Q: The target is holo-[acyl-carrier-protein] synthase from a Clostridiaceae bacterium.

Target sequence: MKVYTGTDIVQVSRIKNAIMTSKESFLDKVYTKKEQDYCNSKRAHMYESYAARFAVKEAVSKALGTGIGSDVGLLDVEVVNGERGKPNLILRGKAMELYNSLNIFSSDISISHTSENAIAFVVMIGE

Starting nanobody, numbered sequentially: QVQLQESGGGLVQAGGSLRLSCAASGSFYRIEISGWYRQAPGKEREFVATITSGGITDYADSVKGRFTISRDNAKNTVYLQMNSLKPEDTAVYYCAVIVRLSPNSPILAEYWGQGTQVTVSS

A: All structures and outcomes here are computed predictions, not measurements.

Q: In the binder's CDR3, S102 hydrogen-bonds to the target's F105 backbone. Binder L108 packs against target N88 and I90 and pairs backbones with L89 and L91. What does S102Y/L108I do?

A: It is predicted to diminish binding greatly. No reliable pose emerges, so contacts cannot explain why. The start remains the working design.

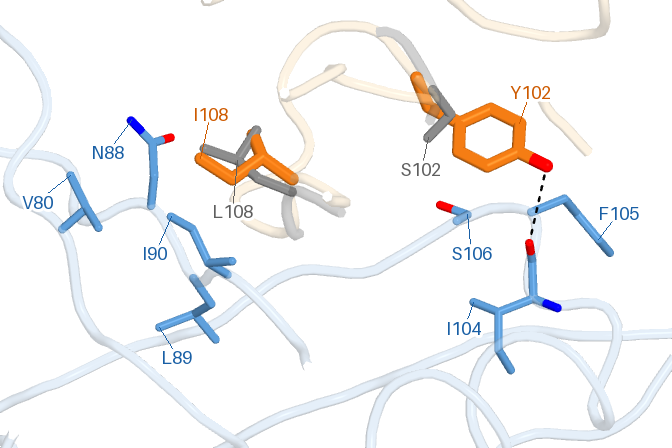
S102Y/L108I near target N88, I90 and F105, with old side chains gray, new ones orange and target residues blue. Here and below, any dashes link polar atoms that lie close in one sampled model; the text counts only contacts that most of the models share.

Q: Binder S105 hydrogen-bonds to target S107, and binder I107 rests against target L89, L91 and Y99. What about S105G/I107R?

A: Predicted binding diminishes sharply, and the binder's placement is uncertain. Arginine plausibly suits that hydrophobic patch poorly, though glycine may contribute.

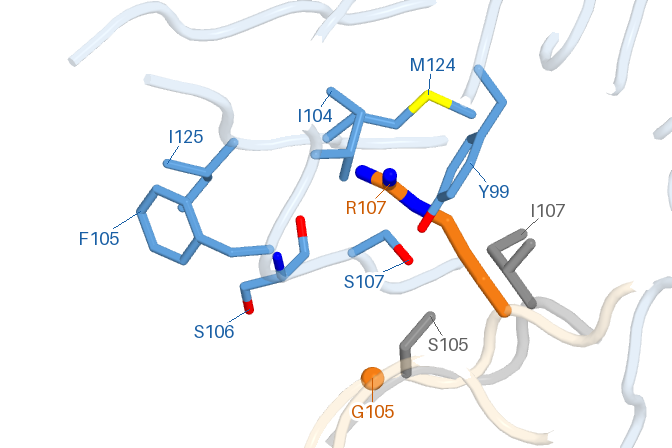
S105G/I107R laid onto the earlier pose, near target Y99, S107 and M124.

Q: Binder R100 hydrogen-bonds to target N88. What if it changes along with S102, in R100S/S102L?

A: This is predicted to diminish binding. Serine makes no stable contact, while leucine lies against target I104 and F105. Packing apparently fails to replace the two hydrogen bonds.

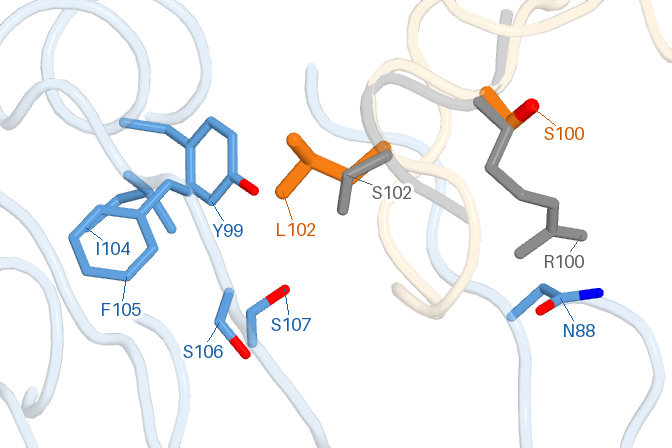
R100S/S102L near target N88, I104 and F105.

Q: Binder L101 touches target Y99, and binder A109 touches target M96. How does L101N/A109V fare?

A: It is predicted to boost binding and becomes the working design. Asparagine only grazes Y99, but valine reaches both M96 and Y99. Binder I107 adds contacts with target S107 and M124, and binder E110 pairs backbones with target L91. Fuller packing probably outweighs the loss of binder R100's hydrogen bond.

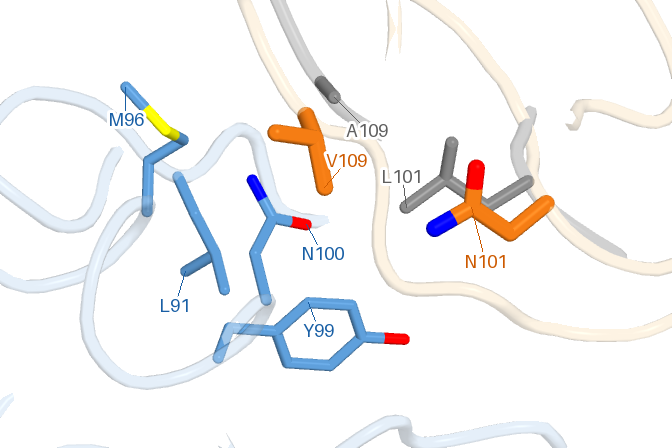
L101N/A109V near target M96 and Y99.

Q: Binder R100 now just brushes target N88, while binder Y111 packs against and hydrogen-bonds to target N100. And R100A/Y111R?

A: The variant is predicted to diminish binding. Alanine has no lasting contact, and arginine only skims target M96 and N100. Losing tyrosine's ring and hydrogen bond may be the cost.

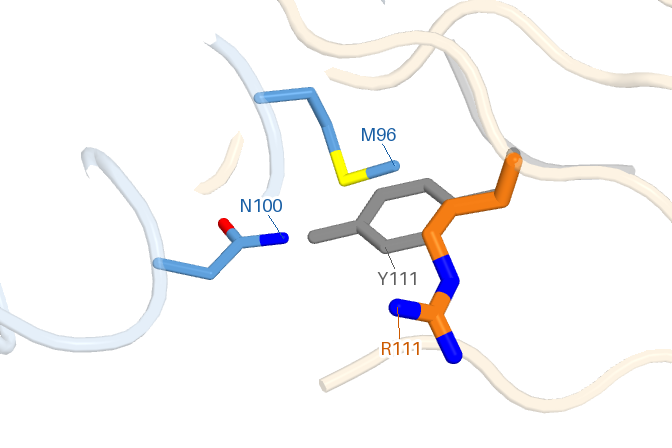
Y111R near target M96 and N100.

Q: Binder L108 lies along target L89 to L91, and binder V109 covers target M96 and Y99. What comes of L108I/V109A?

A: Binding is predicted to diminish. Isoleucine keeps the backbone pairing, but alanine contacts only Y99, and binder S105 loses its bond to target S107. Reduced packing on the target's helix is one likely cause.

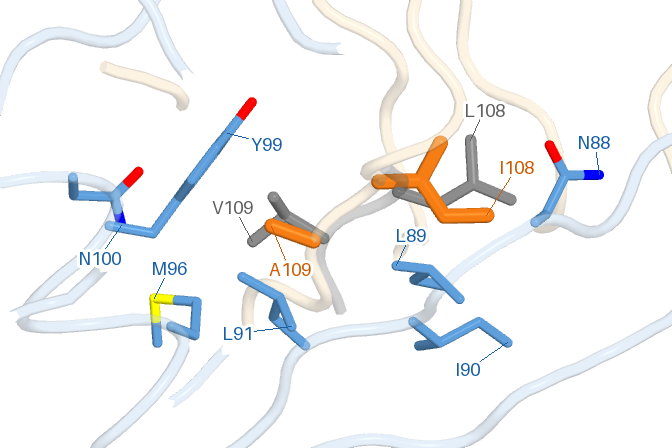
L108I/V109A near target I90, M96 and Y99.

Q: Binder P106 pairs backbones with target L89 and touches D108 and I109. Binder L108 touches target I90. What does P106S/L108M do?

A: It is predicted to boost binding and becomes the working design. Serine hydrogen-bonds to target K86 and D108 and adds backbone pairing with S107. Methionine keeps the backbone bonds but leaves I90, while binder R100 and S102 recover their original hydrogen bonds. Unlike proline, serine has a backbone NH to donate, which may extend the pairing.

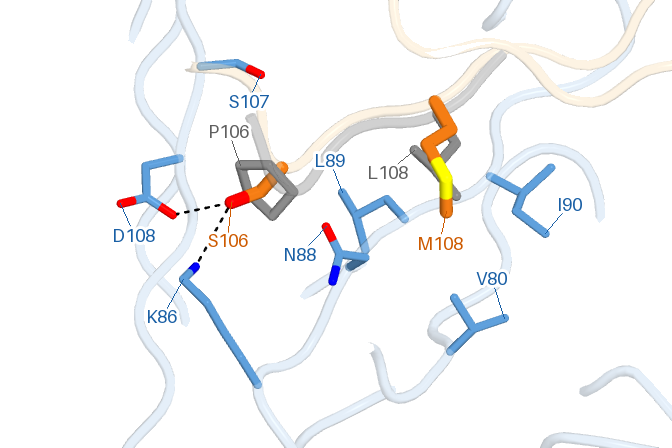
P106S/L108M near target K86, L89, S107 and D108.

Q: Binder N101 grazes target Y99 and N100, and binder S106 bonds to target K86, L89, S107 and D108. What about N101L/S106N?

A: Predicted binding diminishes greatly. Leucine packs against Y99, but asparagine bonds to the target's P87 backbone and loses the bonds to K86, S107 and D108. That disrupted network is the likelier cause.

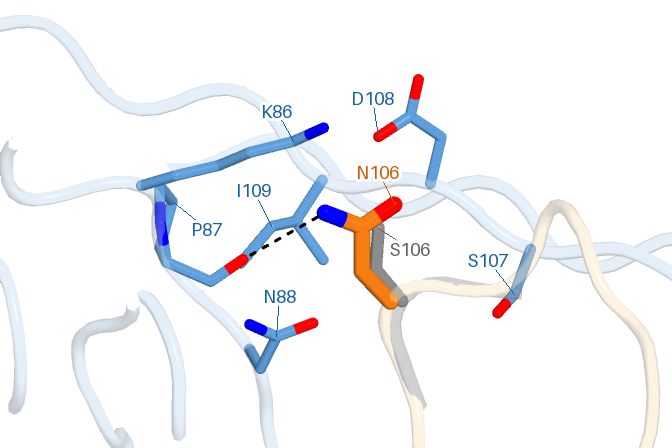
S106N near target K86, P87, S107 and D108.

Q: Binder R100 bonds to target N88, and binder N104 uses its backbone to bond with target S106 and S107. How does R100L/N104I fare?

A: It is predicted to diminish binding severely. Leucine finds no consistent partner, and isoleucine hardly reaches S106 and S107. Losing hydrogen bonds at both positions probably loosens the loop.

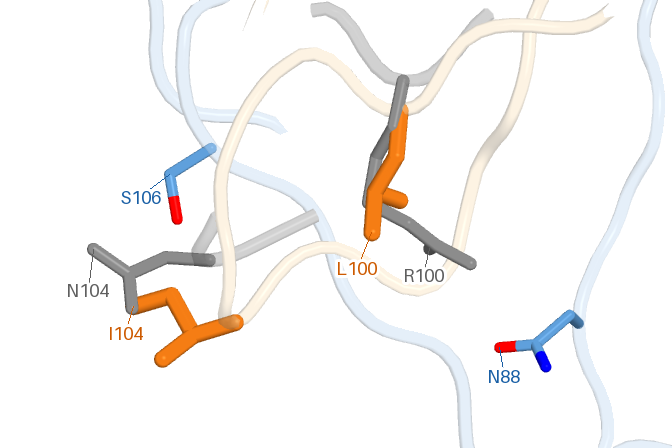
R100L/N104I near target N88 and S106.

Q: Binder I98 sits against target I90, and binder V109 against target M96 and Y99. And I98L/V109L?

A: Predicted binding is essentially unchanged, so the working design stays. Binder L98 keeps the I90 contact and binder L109 adds target L91, but two hydrogen bonds to target S107 disappear. Gains and losses may cancel.

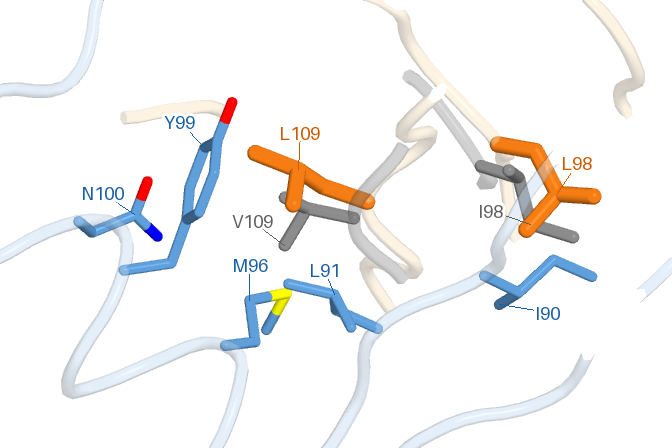
I98L/V109L near target I90, L91, M96 and Y99.

Q: Binder S105 hydrogen-bonds to target S107's side chain and backbone, and binder Y111 bonds to target N100. What does S105G/Y111H do?

A: This pair is predicted to diminish binding. Both new residues make only glancing contact. Glycine has no hydroxyl and histidine is shorter than tyrosine, which may explain the missing bonds.

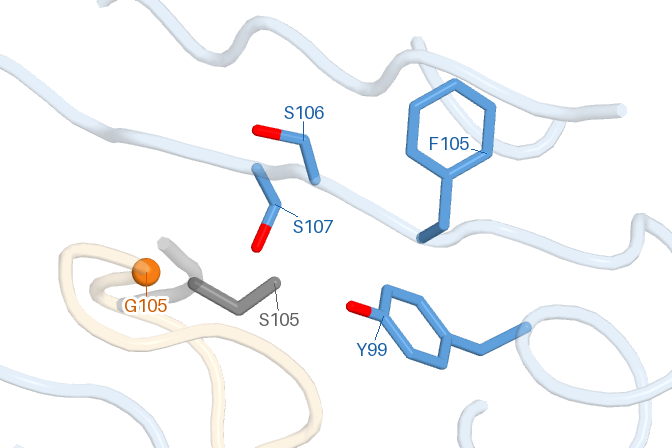
S105G near target Y99 and S107.

Q: Binder S106 bonds to target K86, L89, S107 and D108, while binder I107 contacts target L89, L91, Y99, S107 and M124. What about S106N/I107L?

A: Binding is predicted to diminish greatly. Asparagine bonds to S107 and D108 but loses backbone pairing with S107, and leucine loses L89 and M124. Both shapes may fit less well.

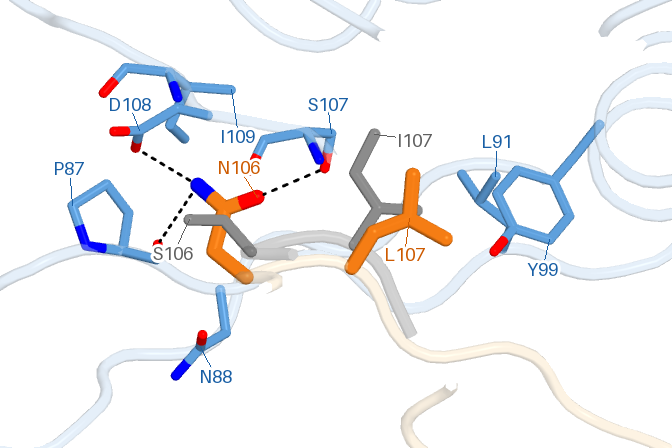
S106N/I107L near target L91, Y99, S107 and D108.

Q: Binder S105 bonds to target S107, and binder E110 forms a salt bridge with target R92. What comes of S105T/E110K?

A: It is predicted to diminish binding. Threonine rests against target S106 without serine's hydrogen bonds, and lysine puts a positive charge beside R92. Either could be responsible.

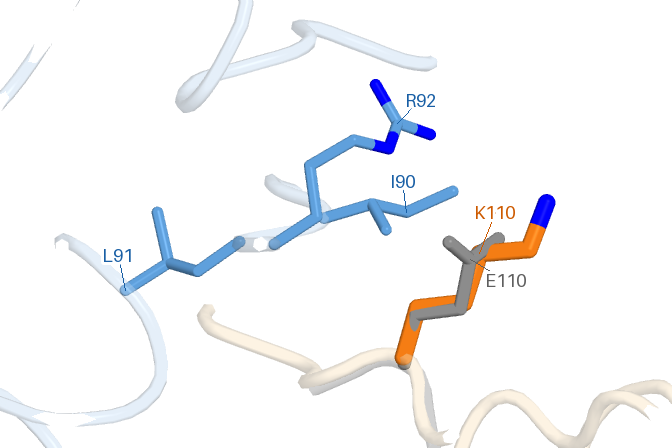
E110K near target L91 and R92.

Q: Binder S102 touches target F105 and bonds to its backbone. What if it changes along with that salt bridge, in S102T/E110Q?

A: Predicted binding holds about level, and the working design stays. Threonine preserves both F105 contacts, and glutamine hydrogen-bonds to target R92. A neutral polar partner seems sufficient there.

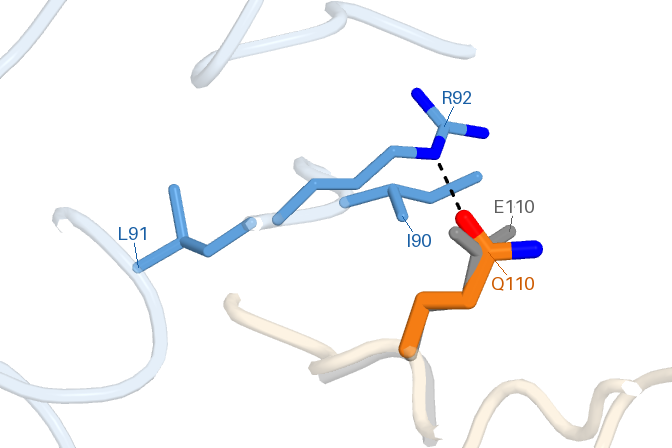
E110Q near target L91 and R92.

Q: Binder S105 bonds to target S107, and binder M108 pairs backbones with target L89 and L91. And S105T/M108L?

A: The combination is predicted to diminish binding. Leucine regains target I90, but threonine again gives up the S107 bonds, and binder R100 and S102 lose theirs. The lost hydrogen bonds probably outweigh the packing.

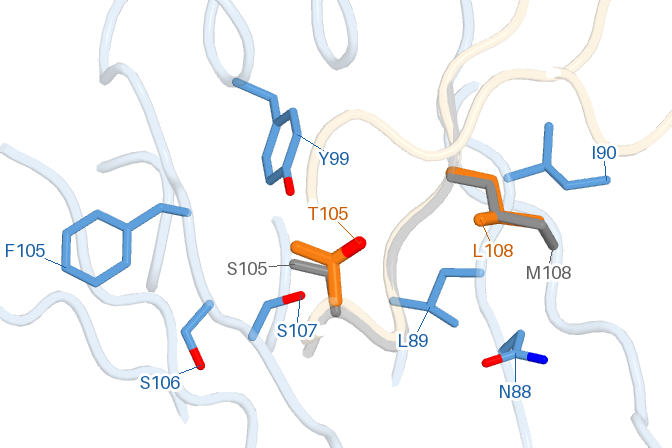
S105T/M108L near target I90, S106 and S107.

Q: Binder S105 and S106 both bond to target S107, and the latter also to K86, L89 and D108. What does S105Y/S106N do?

A: Predicted binding diminishes steeply. Tyrosine contacts target F105 and S106, asparagine bonds to target P87 and L89, and neither holds S107. Binder R100 and S102 also lose their bonds. Asparagine at binder 106 accompanies three large losses, suggesting a poor fit, though it never changes alone.

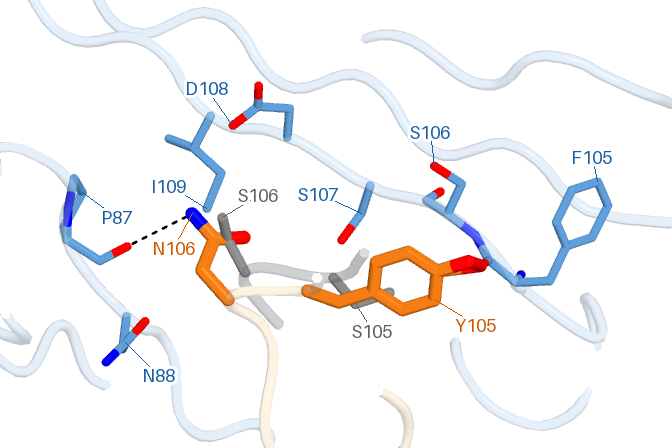
S105Y/S106N near target P87, F105 and S107.

Q: Binder N104's backbone bonds to target S106 and S107, and binder E110 forms the salt bridge with target R92. What about N104I/E110L?

A: It is predicted to diminish binding greatly. Isoleucine touches target S106 but again loses the backbone bonds, and leucine meets R92 with no polar group. Isoleucine's branching near the backbone may disturb the loop.

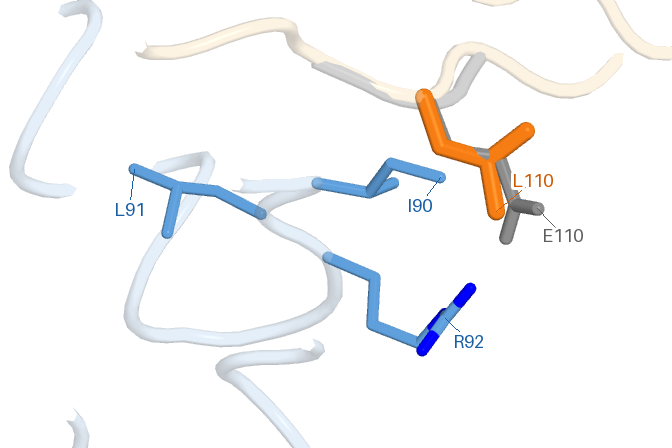
E110L near target L91 and R92.

Q: Binder N104 bonds to target S106 and S107, and binder S106 to target K86, L89, S107 and D108. How does N104Y/S106V fare?

A: It is predicted to boost binding and becomes the working design. Tyrosine keeps the backbone bonds and packs against target S106. Valine keeps its backbone pairing and packs against target N88 and D108, while binder S105 gains a bond to target Y99. The serine hydroxyl at binder 106 thus seems dispensable, and added packing with intact pairing may explain the gain.

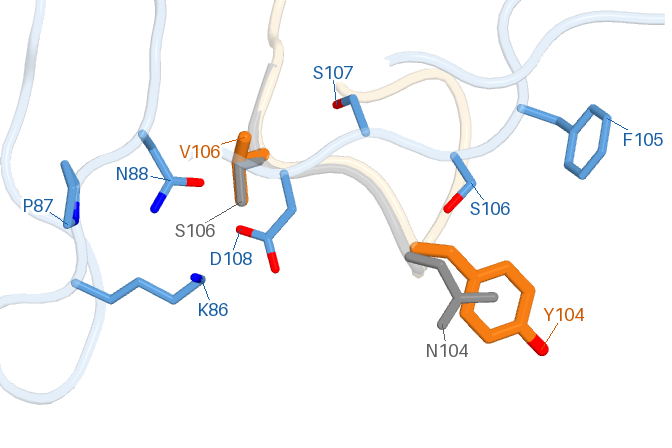
N104Y/S106V near target N88, S106, S107 and D108.

Q: Which design is best overall?

A: The one carrying L101N/N104Y/P106V/L108M/A109V. It has a confidently modelled interface and is predicted to bind far better than the start.

Final sequence: QVQLQESGGGLVQAGGSLRLSCAASGSFYRIEISGWYRQAPGKEREFVATITSGGITDYADSVKGRFTISRDNAKNTVYLQMNSLKPEDTAVYYCAVIVRNSPYSVIMVEYWGQGTQVTVSS

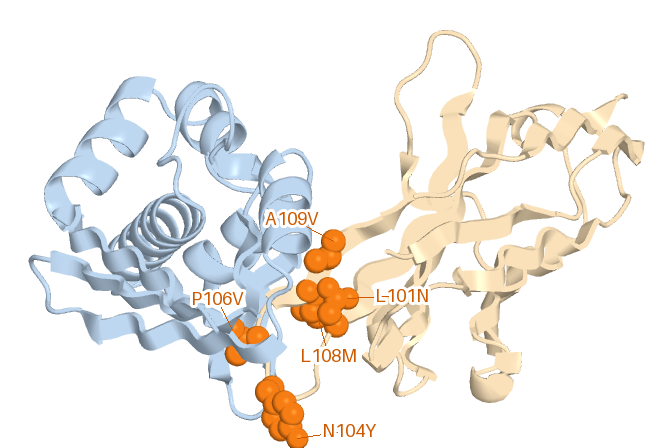
The final complex, with the target pale blue, the binder pale orange and side chains differing from the start as orange spheres.

Q: What does this target want from a binder?

A: The predictions favor a CDR3 whose backbone, at binder positions 104, 106, 108 and 110, pairs with target S107, L89 and L91. They favor binder I107 against target L89, L91, Y99 and M124, and valine or leucine at binder 109 against target M96 and Y99.

Elsewhere on the binder, they favor isoleucine or leucine at 98, arginine at 100, serine or threonine at 102, tyrosine at 104 and 111, serine at 105, compact valine or serine at 106, and methionine at 108. Glutamate or glutamine at binder 110 suits target R92.

They disfavor binder variants with isoleucine at 104 or 108, asparagine at 106, lysine or leucine at 110, or any tested replacement of S105 or I107. Because mutations come in pairs, each single-position preference remains an inference.